# Nanobody variants against flagellar protein FlgN

The target is flagellar protein FlgN from Actinomycetota: MPQSILQRRLVDVSERLKRLRAELAVTDEQLAFLEDEADDARLRALVAETPLGDVEARDARRHADALTRHRDALTRSVADLVREQDALLDRMSADLSAH

The starting nanobody, numbered sequentially along its chain: QVQLVESGGGLVQPGGSLRLSCAASGFTPAIFATYRLGWFRQAPGQGLEAVAAIQGGRGSAYYADSVKGRFTISRDNSKNTLYLQMNSLRAEDTAVYYCAAAESGYGFDSPGRAYWGQGTLVTVSS

This is the structural model for those sequences.
Amino acid sequence: MPQSILQRRLVDVSERLKRLRAELAVTDEQLAFLEDEADDARLRALVAETPLGDVEARDARRHADALTRHRDALTRSVADLVREQDALLDRMSADLSAH
Amino acid sequence: QVQLVESGGGLVQPGGSLRLSCAASGFTPAIFATYRLGWFRQAPGQGLEAVAAIQGGRGSAYYADSVKGRFTISRDNSKNTLYLQMNSLRAEDTAVYYCAAAESGYGFDSPGRAYWGQGTLVTVSS
Repeated sequence: MPQSILQRRLVDVSERLKRLRAELAVTDEQLAFLEDEADDARLRALVAETPLGDVEARDARRHADALTRHRDALTRSVADLVREQDALLDRMSADLSAH
Repeated sequence: QVQLVESGGGLVQPGGSLRLSCAASGFTPAIFATYRLGWFRQAPGQGLEAVAAIQGGRGSAYYADSVKGRFTISRDNSKNTLYLQMNSLRAEDTAVYYCAAAESGYGFDSPGRAYWGQGTLVTVSS
């Protein structure tokens, strides 16, 4: 296996990993904001005891939960790319030792 | 073994002031800081009413309309303590006052995720 092919694949995986980690960082920041908003809305509904407050609290929780699912999916994709990166590095190491 | 213990209740004349305290044990200050906290009250023959609540994060405070401008909720996370400053007290403020703590994302009625004190009586009478 030409080492230039393994190196090109490693660069590609590393660039994808960098992009997904950047997206995960932004998503985590957005999630912290949505969780804070959901807690605020629930406290407002508690003291106001109005149907509008209840709707706002449920909507805020729904938005936070949806972003949590997206963050979890990004976390899995990052883990998958890390495993692929590690496999490529192992192949490069094994090829060097064989020759 | 989390415990919440209220204190500071008593008899006061209309227009007077009281400061309620709620001491939390069984928390580290760091964990206590993450909990949302609230004051609730129950007048004789009435249901439980939420009076004030304070967020764990930014510390935003929220009040029932009946107490807005007269009551102030606050917390001291380093002492694991919640406060309610009650000013311009009225006869209708007479009730047993309870403090409560709830984990973020859960209601104050969630078993194992919320804790309640035993209450302190406030009587506002001439």

All structures and effects on binding described here are computed, not measured.

## S104->A

S104, in the nanobody's CDR3, hydrogen-bonds to target D39. Replacing it with alanine is predicted to be harmless. Without the hydroxyl the residue only grazes D39, so this bond seems dispensable. With nothing gained, the starting design remains the baseline.

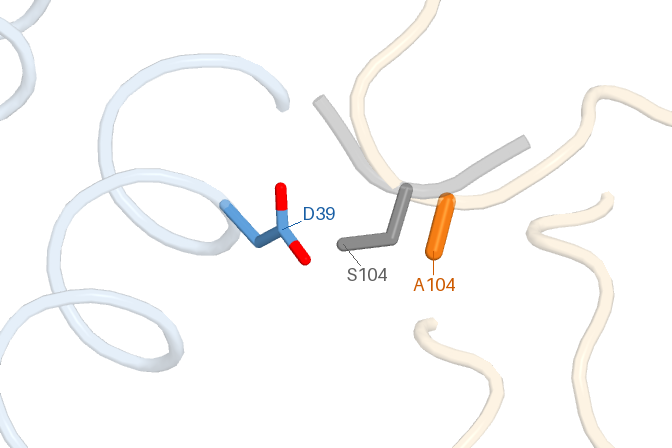
S104->A beside target D39, with the old side chain in gray, the new one in orange and the target in blue. Here and below, any dashes link polar atoms that lie close in one sampled model; the text goes by what most predictions agree on, which may be fewer bonds.

## Y106->K

Y106 in CDR3 makes only glancing contact with target R42. With lysine here the design ranks about the same, and tyrosine stays. The lysine is just as peripheral, probably too loosely engaged with R42 for their like charges to matter.

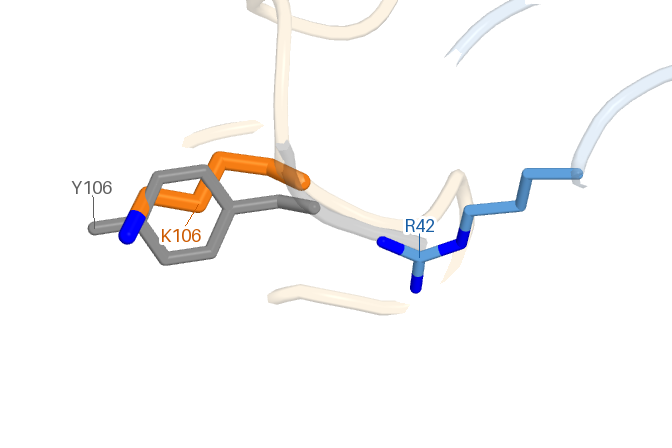
Y106->K with target R42.

## S60->D

S60 in CDR2 lies just within reach of target D40. Aspartate leaves predicted affinity essentially unchanged and is not kept. It brings a negative charge close to D40, an unfavorable pairing that solvent may soften.

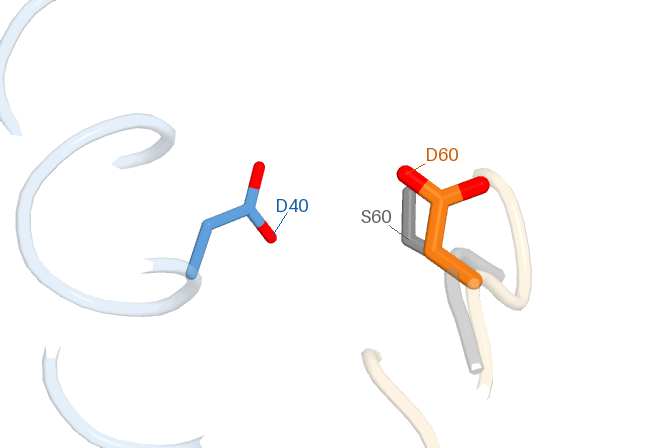
S60->D with target D40.

## R58->N + S60->N

In CDR2, R58 brushes target D36 and S60 brushes target D40. When both become asparagine, predicted affinity increases greatly, and this design becomes the baseline. Each asparagine hydrogen-bonds to D40, plausibly because a neutral amide is a good donor to a carboxylate. Since the mutations arrive together, neither can take the credit alone.

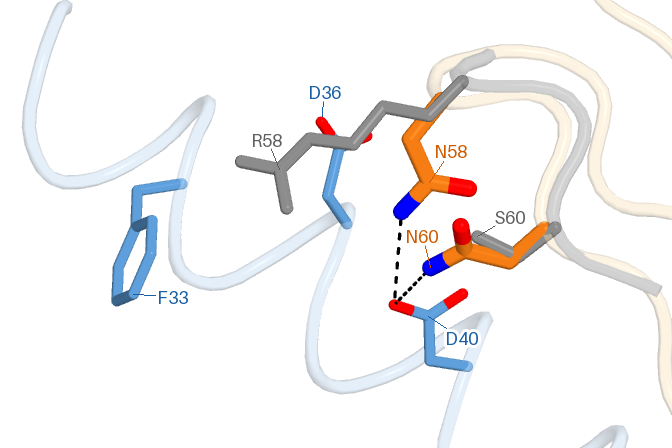
R58->N + S60->N with target F33, D36 and D40.

## R36->N

The nanobody's R36, in CDR1, rests against target D39 and L43, close to the positive charge of target R42. Asparagine is predicted to be helpful and is carried forward. N36 hydrogen-bonds to D39 and still contacts L43, although nanobody Q55 loses its bond to target D40. The likely advantage is that a neutral donor engages D39 without repelling R42.

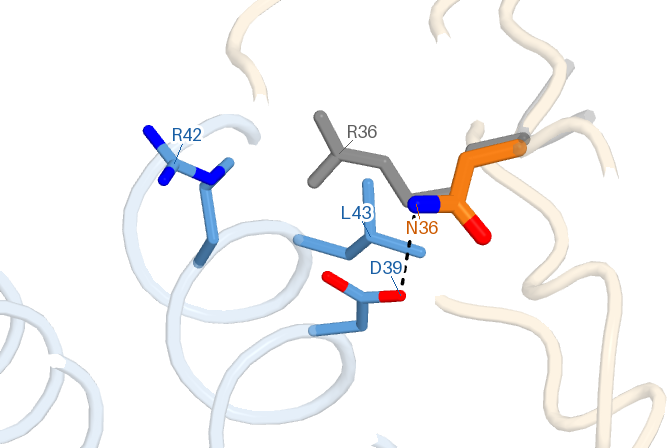
R36->N with target D39, R42 and L43.

## N60->H + Y62->K

N60 and Y62 in CDR2 both hydrogen-bond to target D40, and the tyrosine also lies against D40, L43 and R44 on that helix. With histidine and lysine in their places, the design is far less likely to bind, by the model, and is dropped. No reliable bound arrangement emerges, so the new contacts are unknown. Losing the broad aromatic surface is a plausible cause, but the histidine could also contribute.

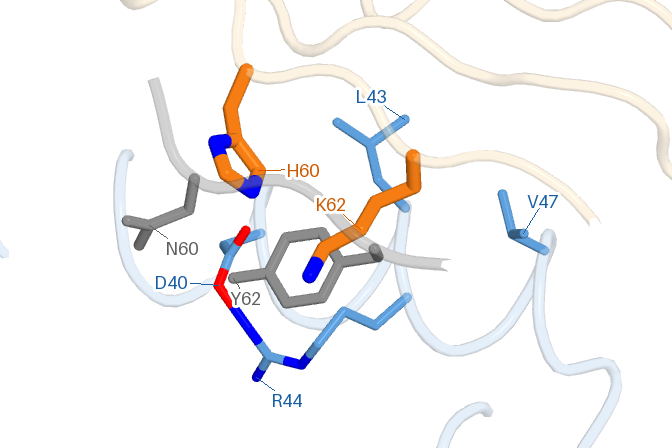
N60->H + Y62->K with target D40, L43, R44 and V47.

## G107->P

G107 in CDR3 scarcely reaches target R42. Proline is predicted to be harmless, and the baseline keeps glycine. P107 is equally marginal, while a backbone hydrogen bond to R42 shifts from nanobody G105 to Y106. The loop appears to absorb the stiffer residue by trading one bond for another.

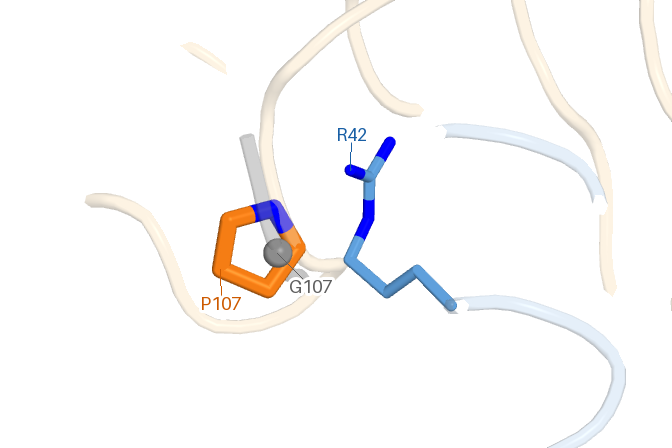
G107->P with target R42.

## G105->Q + F108->M

In CDR3, the backbone of G105 hydrogen-bonds to target D39 and R42, while F108 covers target L43 and L46. The design with glutamine and methionine ranks lower and is set aside.

Q105 finds no stable contact, M108 only skims the leucines, and nanobody N36 and S104 lose their bonds to D39. Nanobody D109 gains a salt bridge to R42 and contact with L46, apparently too little compensation. A disturbed loop, poorer hydrophobic packing or both could be responsible.

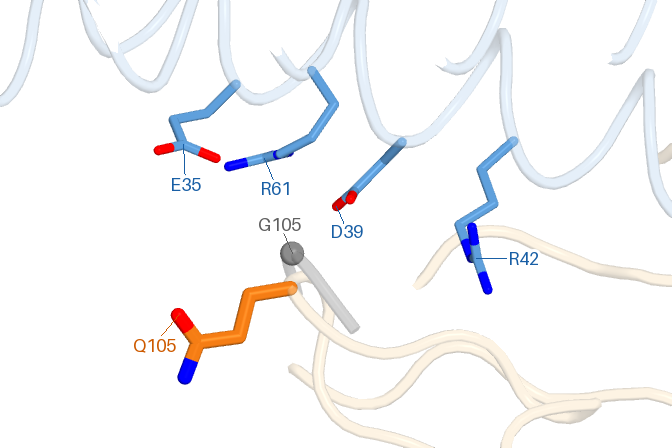
G105->Q with target E35, D39, R42 and R61.

## A53->D + Y106->L

A53 in CDR2 sits against target L43, whereas Y106 in CDR3 hardly meets target R42. Changing them to aspartate and leucine is predicted to be very harmful, so neither is kept. The model cannot place this nanobody with confidence. Forcing a carboxylate against a leucine is the more suspicious change, since it would shed water without finding a polar partner, but the pair does not isolate it.

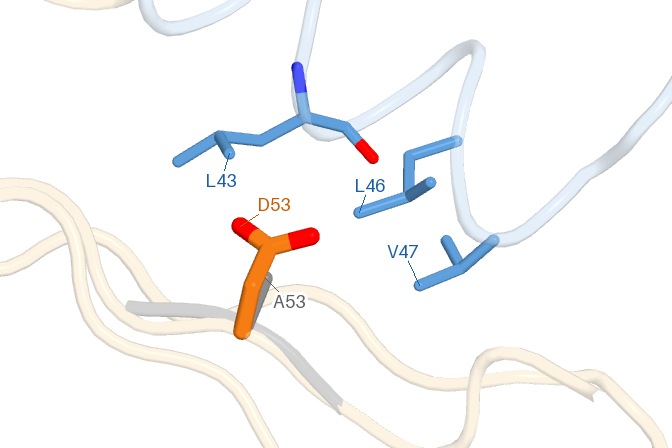
A53->D, laid onto the earlier design's pose, with target L43, L46 and V47.

## Q55->S + N60->S

Q55 in CDR2 hydrogen-bonds to the backbone of target D36 and leans on target D39 and L43, while nanobody N60 bonds to target D40. With serine at both positions the ranking hardly moves, and the baseline stands. Both serines only graze D40, with S55 also brushing L43. The contacts do not explain why these losses carry no apparent cost.

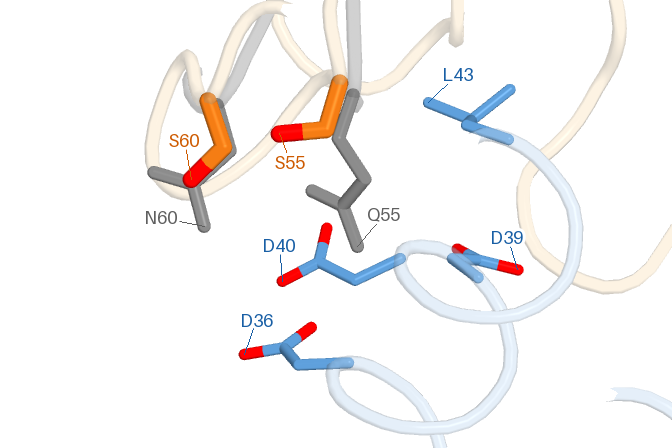
Q55->S + N60->S with target D36, D39, D40 and L43.

## A53->I

The methyl group of nanobody A53 contacts target L43. With isoleucine, predicted affinity decreases sharply, and alanine stays. There is no dependable model of the complex to inspect. Because isoleucine is also hydrophobic, the likely problem is size: a branched side chain may keep the target helix from seating.

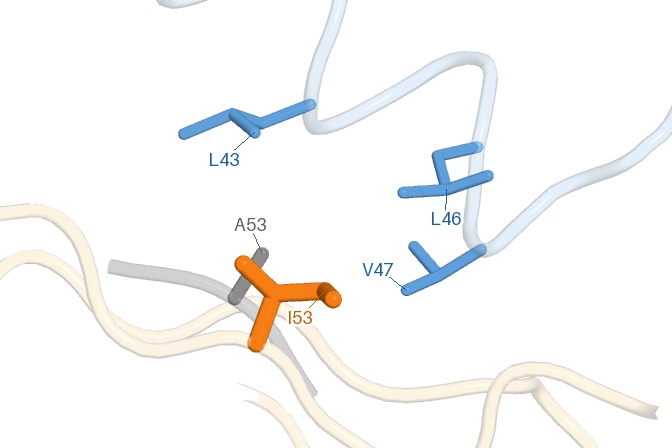
A53->I with target L43, L46 and V47.

## Q55->S

Nanobody Q55, which bonds to the backbone of target D36 and contacts target D39 and L43, now changes to serine alone. The design ranks higher and becomes the baseline.

S55 hydrogen-bonds to target D40, nanobody N58 settles against that aspartate, and nanobody Y62 gains a hydrogen bond to target R44. The shorter side chain may let CDR2 fit more closely around D40. The same mutation brings no gain alongside N60->S, which suggests that N60 matters in this setting.

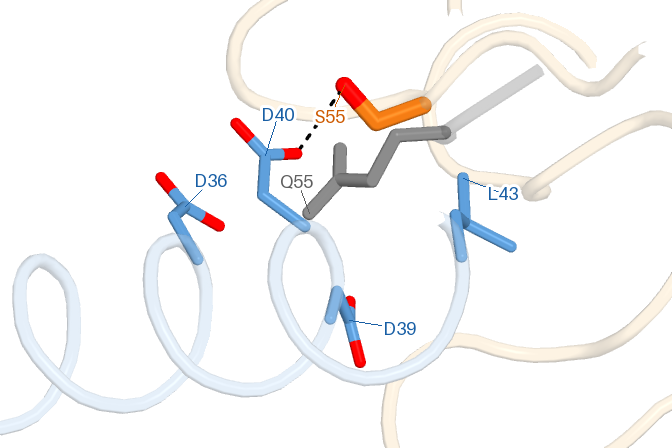
Q55->S with target D36, D39, D40 and L43.

## S55->H

Nanobody S55 hydrogen-bonds to target D40. Histidine here is predicted to be harmful, and serine is retained. H55 bonds to the backbone of target D36 and spreads over D36, D39, D40 and L43. Elsewhere in the nanobody, N36 and N58 lose their packing against D39 and D40 respectively, and Y62 loses its bond to target R44. The ring seems to make its contacts at its neighbors' expense.

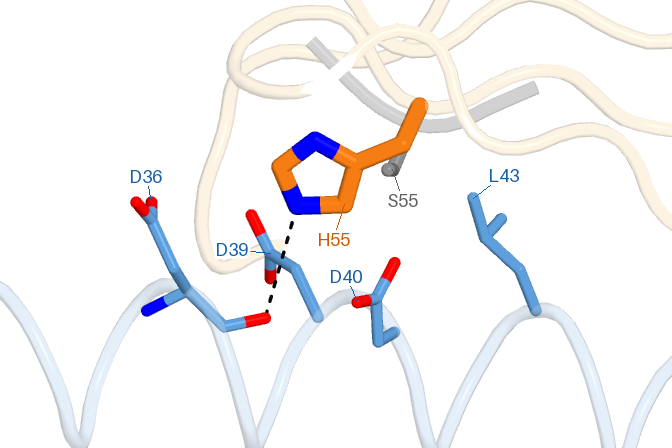
S55->H with target D36, D39, D40 and L43.

## Y106->F

Nanobody Y106 sits at the fringe of the interface, by target R42. With phenylalanine the design is about as likely to bind, by the model, and the baseline is unchanged. The ring still only brushes R42, so the tyrosine hydroxyl appears to add little.

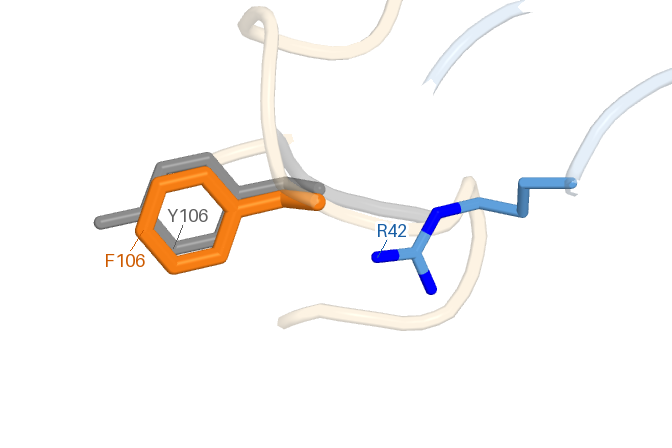
Y106->F with target R42.

## N58->R + S104->A

Nanobody N58 bonds to and rests against target D40, and nanobody S104 bonds to target D39. Substituting arginine and alanine leaves predicted affinity about level, and the pair is not adopted.

R58 forms salt bridges with target E37 and D40, bonds to the backbone of target F33 and lies along target D36, while A104 barely reaches D39. Arginine may simply be an adequate alternative here, its salt bridges offset by the cost of desolvating and ordering a long side chain, or the two mutations may cancel.

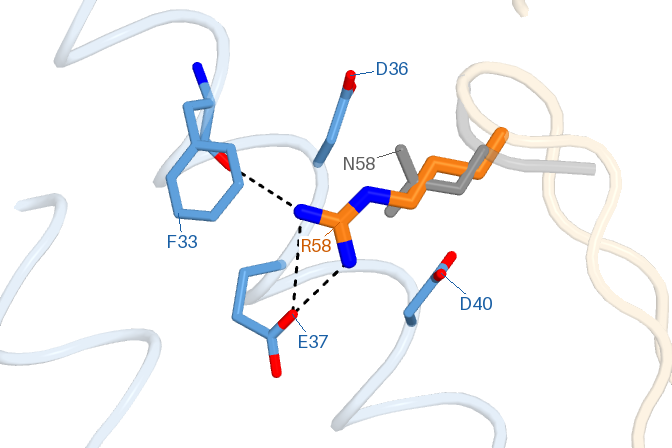
N58->R with target F33, D36, E37 and D40.

## G105->S

Nanobody G105 holds target D39 and R42 through backbone hydrogen bonds. With serine, predicted affinity decreases, so glycine stays. S105 keeps the bond to D39 and adds one to target E35, but loses R42. Nanobody N36 also lets go of D39, and N58 no longer packs against target D40. Glycine's small size or backbone freedom probably helps seat the loop, consistent with the lower rank of the design containing G105->Q.

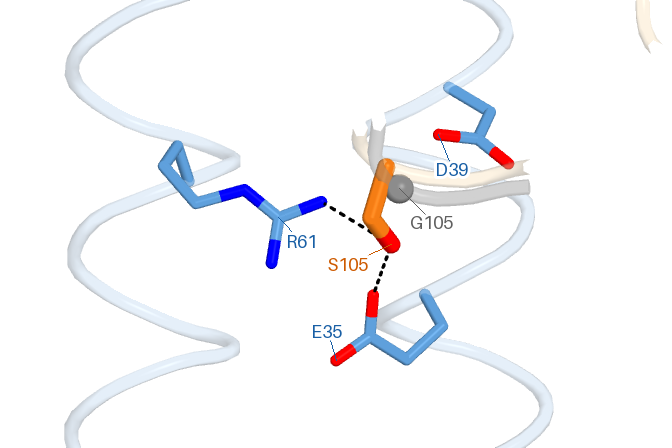
G105->S with target E35, D39 and R61.

## R36->N + Q55->S + R58->N + S60->N

The best design carries these four mutations and ranks far higher than the start, with moderate confidence in its predicted interface.

Its sequence: QVQLVESGGGLVQPGGSLRLSCAASGFTPAIFATYNLGWFRQAPGQGLEAVAAISGGNGNAYYADSVKGRFTISRDNSKNTLYLQMNSLRAEDTAVYYCAAAESGYGFDSPGRAYWGQGTLVTVSS

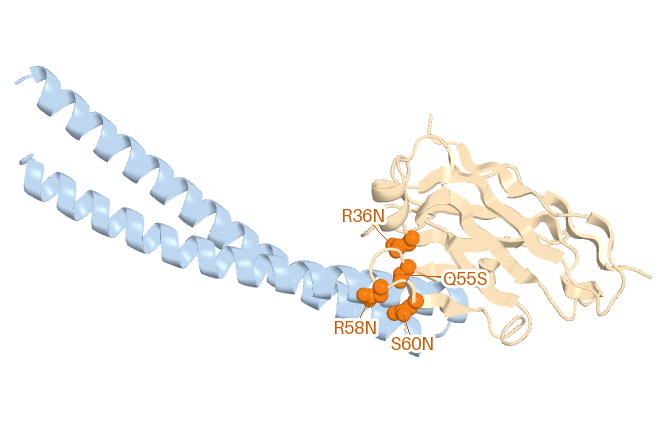
The final complex, with the target in pale blue, the nanobody in pale orange and side chains that differ from the start as orange spheres.

## What FlgN wants from a binder

The predictions favor compact, neutral hydrogen-bond donors around the acidic part of the target helix. Nanobody N36 serves target D39, while S55, N58, N60 and Y62 converge on target D40. Beside these, target L43 and L46 offer a hydrophobic surface, met by nanobody A53, Y62 and F108 and by framework F40 and A50. The aromatics at 62 and 108 look worth keeping, though each is changed only in a pair, and the framework positions are untested.

The predictions also favor small residues at several nanobody positions: alanine at 53, serine at 55 and glycine at 105. They disfavor added bulk at those sites, arginine at 36 beside target R42, and probably a charge at 53. Nanobody positions 104, 106 and 107 tolerate the single mutations tried, and 58 may accept arginine once its neighbors engage D40. A larger side chain that makes new contacts can still lower predicted affinity when the surrounding residues lose theirs.